Q: The target is a Mor transcription activator domain-containing protein from Nostocaceae.

Target sequence: MENSDISEVLPKTLKELNKLIGLDATLSLVERFGGSALYIPKSIKEGHKLSYLAYEHIELLVREFAGTFIYIPLCRAMEKSARNQQIAEKRQSGTIDALAKEFNLSRRYIWHLLKKEKDNNASEVND

Starting binder: QPPRLSPREERHLLRSPELAIDAYARGTATLDEVAGVRERLEAARNHSPALRRAFEDLDRAYRELKRREQ

Predicted starting complex, target first:
Amino acid sequence: MENSDISEVLPKTLKELNKLIGLDATLSLVERFGGSALYIPKSIKEGHKLSYLAYEHIELLVREFAGTFIYIPLCRAMEKSARNQQIAEKRQSGTIDALAKEFNLSRRYIWHLLKKEKDNNASEVND
Amino acid sequence: QPPRLSPREERHLLRSPELAIDAYARGTATLDEVAGVRERLEAARNHSPALRRAFEDLDRAYRELKRREQ
């Protein structure tokens, strides 16, 4: 699975977050806060920028990091993975041209990503 | 009783002052958030000489920032 491959190249902080709250939640932090320092208060209240996380993940972050700043690095591999997942999901409701415009990528590159995603899925099914 | 800090926890604590001051200077963190890090370091300062120095340096910077906001 592509998630296990990406975890092998993660920066140390993201490896620790992945272990703590899982890959999907860690991807969301990178997508929203990549390149930023993030303060973890003693309690995360409604309306806080982290309140979008599942309560169990919020509780884990507070327990581990309360009263500290953590740096969420830019992580090209994770950003690409999240972007490519979005492209594959939106393929069902959009044209290649629309996807290229939305994601600021060439049509050729969109085709490349969609072909790569299809090949990965076929390999999982056949093996 | 001495605080129990893993090497990972200490690493995060030692890095937090720089991150806090930079975020405050950029306008993405409040003085209260800097104070939160100061309080956390104060509680842990006796764990190591590095943590004690980090607390003292942040405490000095925090007091200057608070004075400027008054």

A: All structures and binding effects here are model predictions, so experiments might show something different.

Q: Binder Arg4 sits in a loop, with no steady target contact. Does Arg4 to Pro push predicted affinity up or down?

A: Neither direction, it seems, so the starting design remains the running best. Proline makes no steady contact either. A salt bridge from binder Arg11 to target Glu16 disappears, at no evident cost.

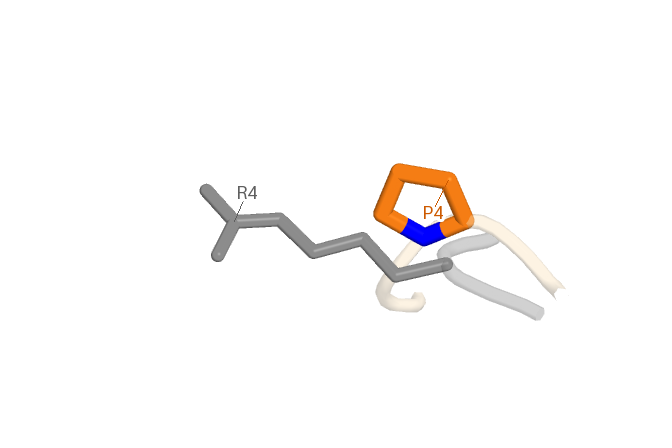
Arg4 to Pro, with the old side chain gray and the new one orange; target residues, blue in close-ups, are too distant to appear here. Dashes in these pictures mark polar contacts in a single prediction; the text counts only contacts that most of the models share.

Q: Ala20, in the binder's first helix, rests against target Phe69. Is predicted binding diminished in the Ala20 to Leu mutant?

A: Yes, greatly. The binder no longer has a reliable placement on the target. The space beside Phe69 probably accommodates a methyl group and little more.

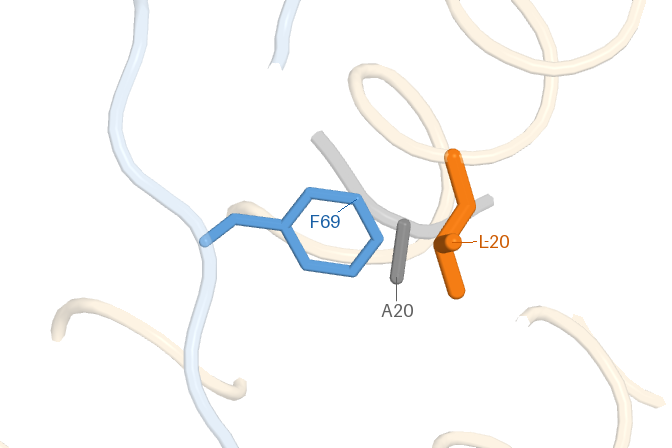
Ala20 to Leu, with target Phe69.

Q: Gly36, in the binder's second helix, grazes target Tyr39 and Gly67. Can the Gly36 to Asn mutant out-bind the running best?

A: No, it is predicted to fall short. Asn36 lies against Tyr39 and hydrogen-bonds to it, and the backbone of binder Thr28 gains a hydrogen bond to target Lys49. However, binder Glu33 loses its packing with target Phe69, which may matter more than the new bonds.

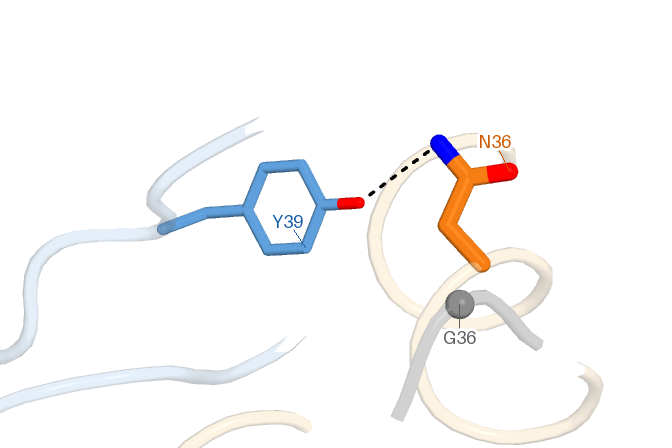
Gly36 to Asn, with target Tyr39.

Q: Ser16, in the binder's first helix, touches target Thr68 and hydrogen-bonds to the backbone of Phe69. Does Ser16 to Val sacrifice binding strength?

A: Yes, the predicted loss is large, and no convincing complex emerges. Valine has no hydroxyl to bond with the target's strand, and its branched side chain may also crowd that backbone.

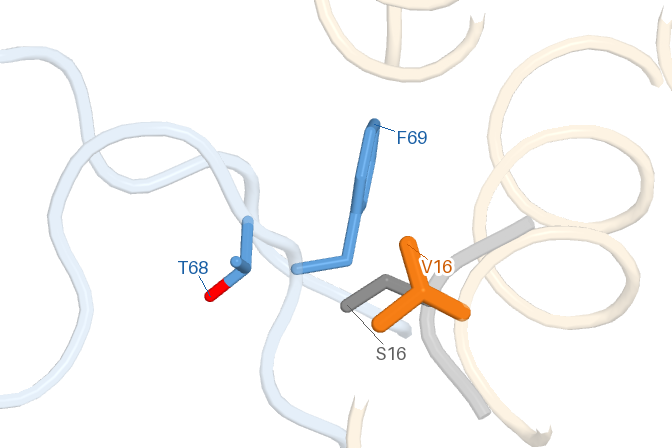
Ser16 to Val, with target Thr68 and Phe69.

Q: Glu33, in the binder's second helix, lies against target Tyr39 and Phe69. In your view, does Glu33 to Phe move affinity up or down?

A: Far down, in the prediction, with no dependable bound arrangement. An aromatic ring might seem a natural partner for those residues, but its rigid bulk probably fits poorly where flexible glutamate lay.

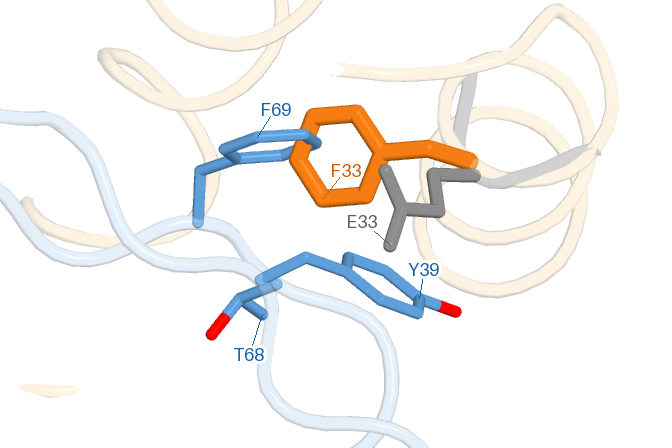
Glu33 to Phe, overlaid on the earlier design's pose, with target Tyr39, Thr68 and Phe69.

Q: At that same contact with Tyr39 and Phe69, is binding diminished by binder Glu33 to Trp?

A: Yes, predicted binding is sharply diminished, and the binder's position becomes uncertain. Tryptophan is larger still, which supports the idea of limited room.

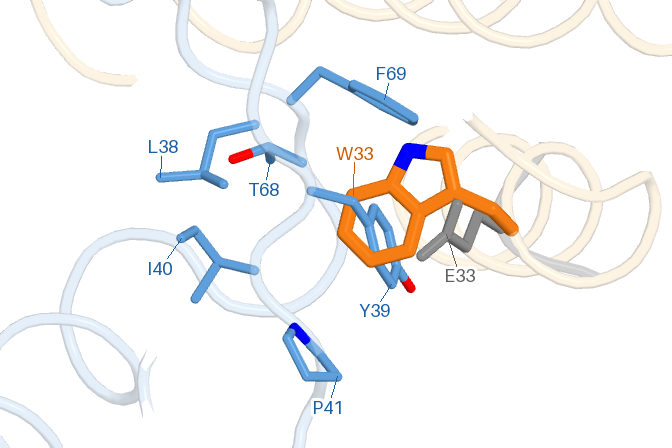
Glu33 to Trp, overlaid on the earlier design's pose, with target residues including Tyr39, Pro41 and Phe69.

Q: Binder Glu33 to Arg offers those target rings a flexible, positive side chain. Can this mutant out-bind the running best?

A: No, it is predicted to fall far short, without a trustworthy docking position. Arginine's length and broad tip may crowd the site, though the charge reversal could also contribute.

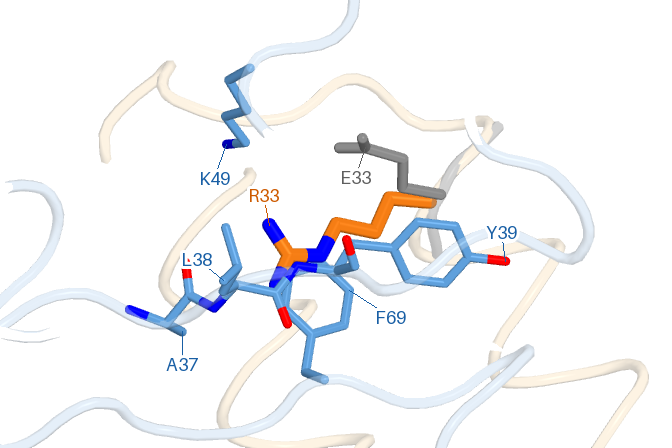
Glu33 to Arg, overlaid on the earlier design's pose, with target residues including Tyr39, Lys49 and Phe69.

Q: Glu39, in the binder's second helix, only brushes target Lys42. Does Glu39 to Gln sacrifice binding strength?

A: No, computed strength is preserved, though without a gain the replacement is not kept. Glutamine brushes Lys42 in the same way, suggesting that the negative charge adds little in this design.

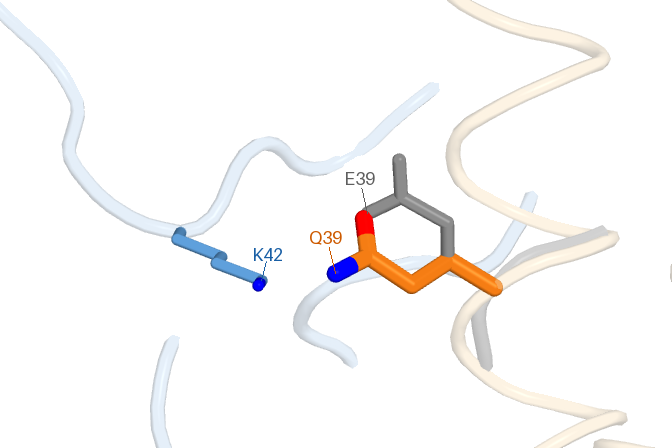
Glu39 to Gln, with target Lys42.

Q: Back at binder Ala20, against target Phe69, which way does Ala20 to Glu push affinity?

A: Steeply down, according to the prediction, which yields no credible complex. Charged glutamate and nonpolar leucine both fare badly, so size is the likely shared problem.

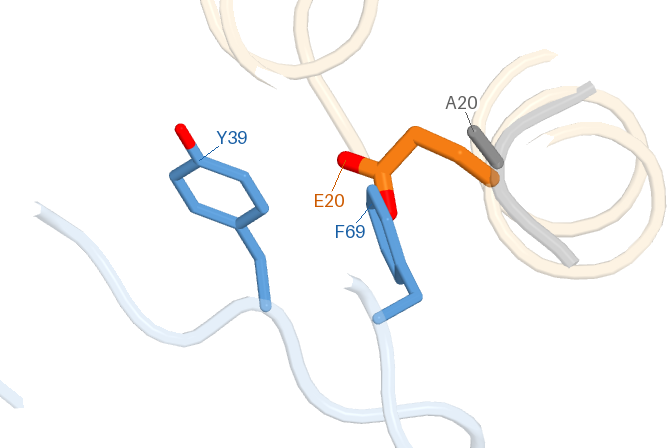
Ala20 to Glu, overlaid on the earlier design's pose, with target Tyr39 and Phe69.

Q: Arg15, in the binder's first helix, skims target Thr13 and Tyr71. Is binding diminished in the Arg15 to Ala mutant?

A: No, modelled binding is about the same, and the running best stands. Alanine has no steady target contact, so arginine's glancing contacts appear dispensable.

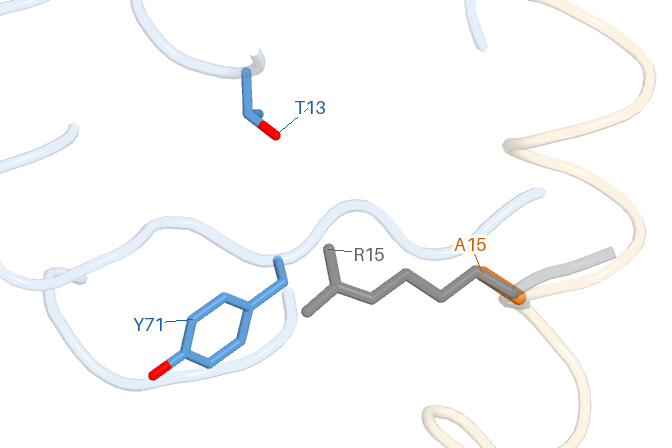
Arg15 to Ala, with target Thr13 and Tyr71.

Q: His12, in the binder's first helix, hydrogen-bonds to target Glu16 and sits against Phe65. Can the His12 to Tyr mutant out-bind the running best?

A: Yes, it is predicted to, and it becomes the running best. Tyr12 keeps those interactions and adds packing against target Glu16 and Ile70, although binder Leu19 loses its contact with Ile70. The larger ring probably covers this nonpolar patch better while still offering Glu16 a hydrogen-bond donor.

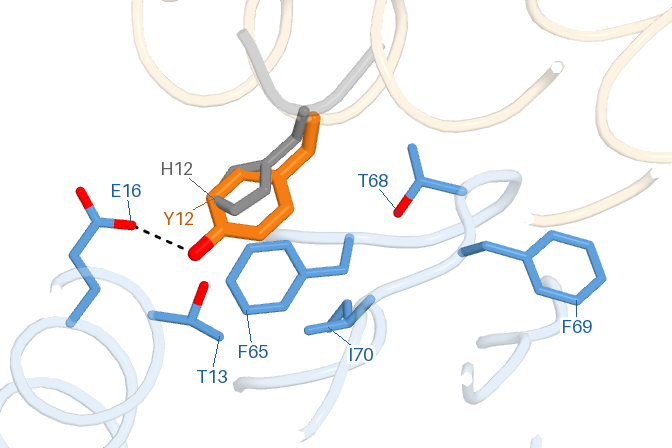
His12 to Tyr, with target residues including Glu16, Phe65 and Ile70.

Q: With Tyr12 carried forward, binder Arg15 just reaches target Tyr71. Does Arg15 to Ser sacrifice binding strength?

A: No, predicted strength holds about level, and the running best is unchanged. Serine makes no lasting contact. Binder Arg11 gains packing against target Lys12, while binder Tyr12 loses packing against Glu16. Position 15 again seems to contribute little.

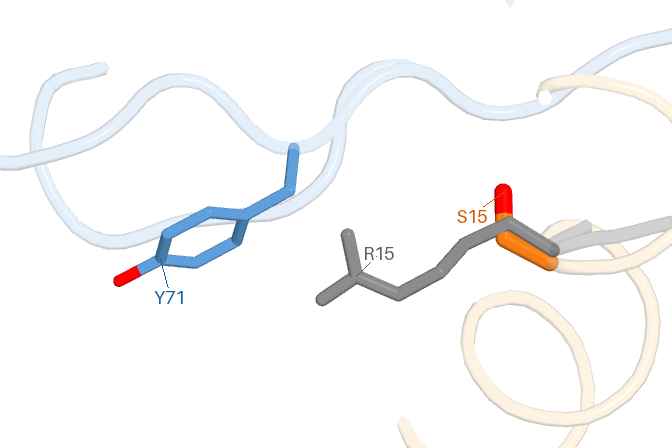
Arg15 to Ser, with target Tyr71.

Q: Leu19, in the binder's first helix, nestles against target Ala37, Phe69 and Tyr71. Would you expect Leu19 to Val to raise or lower affinity?

A: The prediction is lower. Valine retains only the packing with Phe69. It is also nonpolar, but apparently too short to span the patch out to Ala37 and Tyr71.

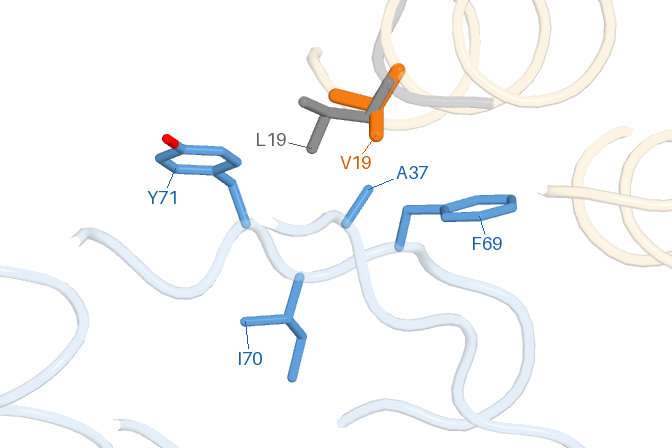
Leu19 to Val, with target Ala37, Phe69, Ile70 and Tyr71.

Q: Binder Tyr12 lies against target Glu16, Phe65 and Ile70, and hydrogen-bonds to Glu16. Is binding diminished by Tyr12 to Asn?

A: Yes, computed binding is diminished, so tyrosine stays. Asparagine keeps only the Phe65 contact. Although it can donate hydrogen bonds, it probably lacks the reach and the broad surface of a ring.

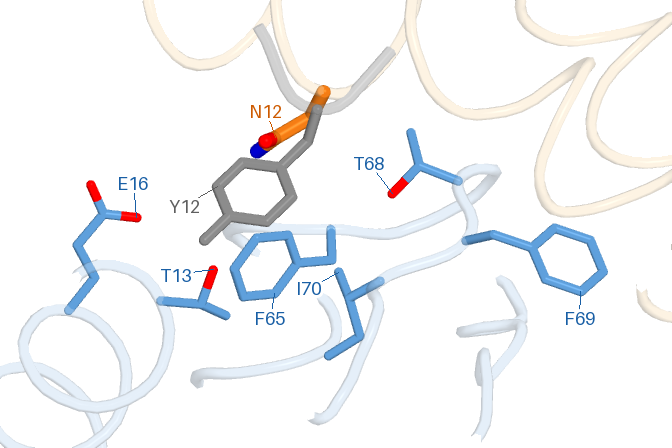
Tyr12 to Asn, with target residues including Glu16, Phe65 and Ile70.

Q: Binder Glu33 still rests on target Tyr39 and Phe69. Can the Glu33 to Ala mutant out-bind the running best?

A: No, it ties in the prediction, and Glu33 stays. Alanine keeps contact with both rings, and binder Ala23 now meets Phe69 too. This suggests that the charge is unnecessary and that the useful packing comes from atoms near the binder's backbone.

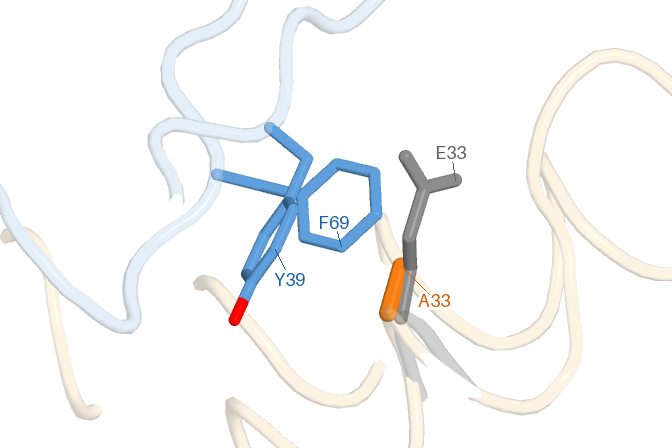
Glu33 to Ala, with target Tyr39 and Phe69.

Q: Binder Leu19 spans target Ala37, Phe69 and Tyr71. Does Leu19 to Pro sacrifice binding strength?

A: Yes, a great deal of predicted strength is lost. Proline only grazes Ala37 and Phe69, and new packing between binder Ser16 and Phe69 does not compensate. Like valine, it lacks leucine's reach, and it may also distort the helix.

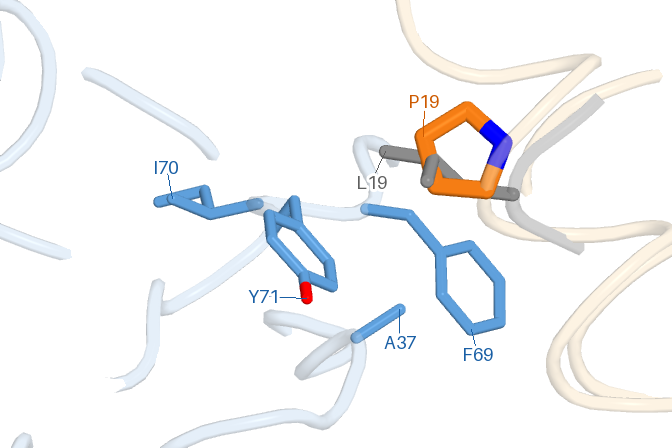
Leu19 to Pro, with target Ala37, Phe69, Ile70 and Tyr71.

Q: What is your view of binder Glu33 to Val, at the contact with target Tyr39 and Phe69: affinity up or down?

A: Predicted affinity is far down, with no well-defined complex to inspect. Size alone cannot explain this, since the longer glutamate fits. Valine branches right beside the backbone, which could crowd the rings or destabilize the helix, so shape seems to matter too.

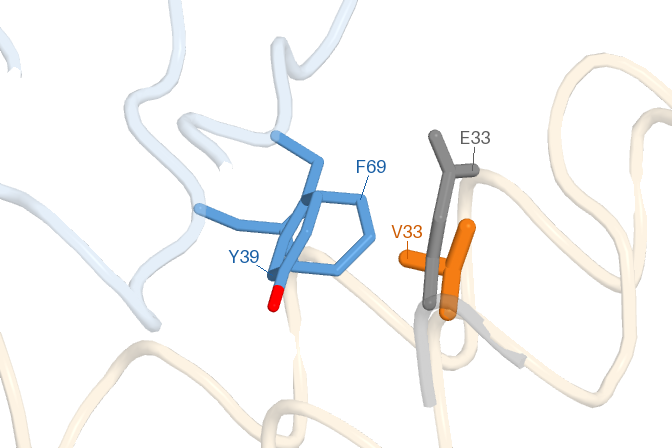
Glu33 to Val, overlaid on the earlier design's pose, with target Tyr39 and Phe69.

Q: Glu9, in the binder's first helix, makes only faint contact with target Glu64. Is binding diminished in the Glu9 to Gln mutant?

A: No, predicted binding is enhanced, and this becomes the running best. Gln9 settles against Glu64 and hydrogen-bonds to its backbone. The neutral amide likely relieves repulsion between negative charges while supplying a donor that glutamate lacks.

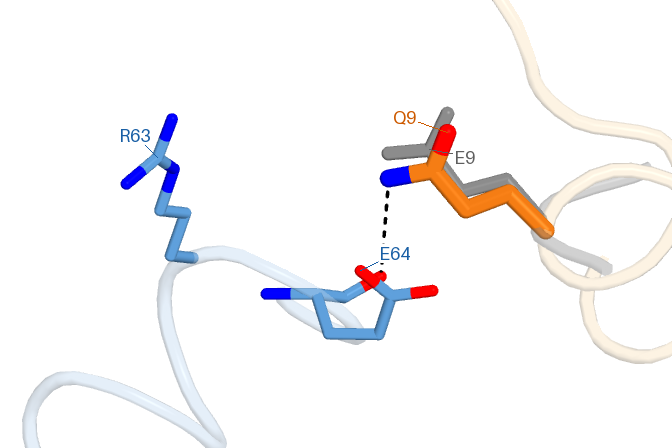
Glu9 to Gln, with target Arg63 and Glu64.

Q: Which design is best overall?

A: The one carrying His12 to Tyr and Glu9 to Gln. It is predicted to bind far better than the starting design, with a confidently modelled interface.

Its sequence: QPPRLSPRQERYLLRSPELAIDAYARGTATLDEVAGVRERLEAARNHSPALRRAFEDLDRAYRELKRREQ

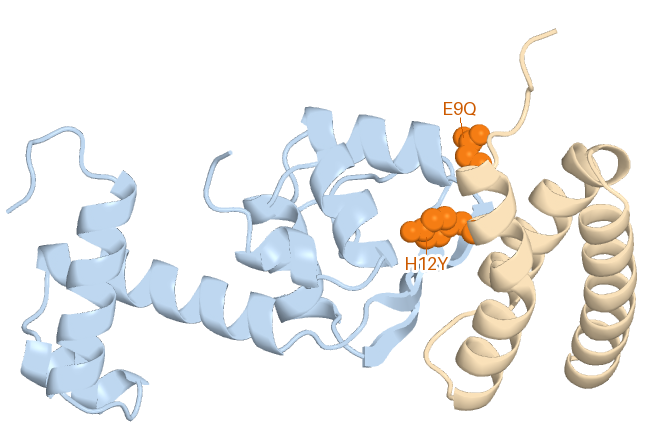
The whole final complex, with the target pale blue, the binder pale orange, and the changed side chains, Gln9 and Tyr12, as orange spheres.

Q: What does this target want from a binder?

A: The predictions favor a close fit around target Phe69 and its strand. On the binder, that means serine at 16 to bond with the strand's backbone, a small alanine at 20, and leucine at 19 to reach across target Ala37, Phe69 and Tyr71. Glutamate or alanine suits binder position 33, which shares target Tyr39 and Phe69 with binder Val37.

Against the target's helices, they favor tyrosine at binder position 12, covering Phe65 and neighboring strand residue Ile70 while bonding to Glu16, and a neutral amide at 9 beside target Glu64. Binder Arg8, Arg11 and Glu39 form salt bridges with target Glu64, Glu16 and Lys42 in the final model, though none is shown to be essential. Binder positions 4 and 15 tolerate the replacements tried.

The predictions argue against larger residues at binder position 20, valine at 16, shorter side chains at 12 or 19, asparagine for Gly36, and bulky or beta-branched residues at 33.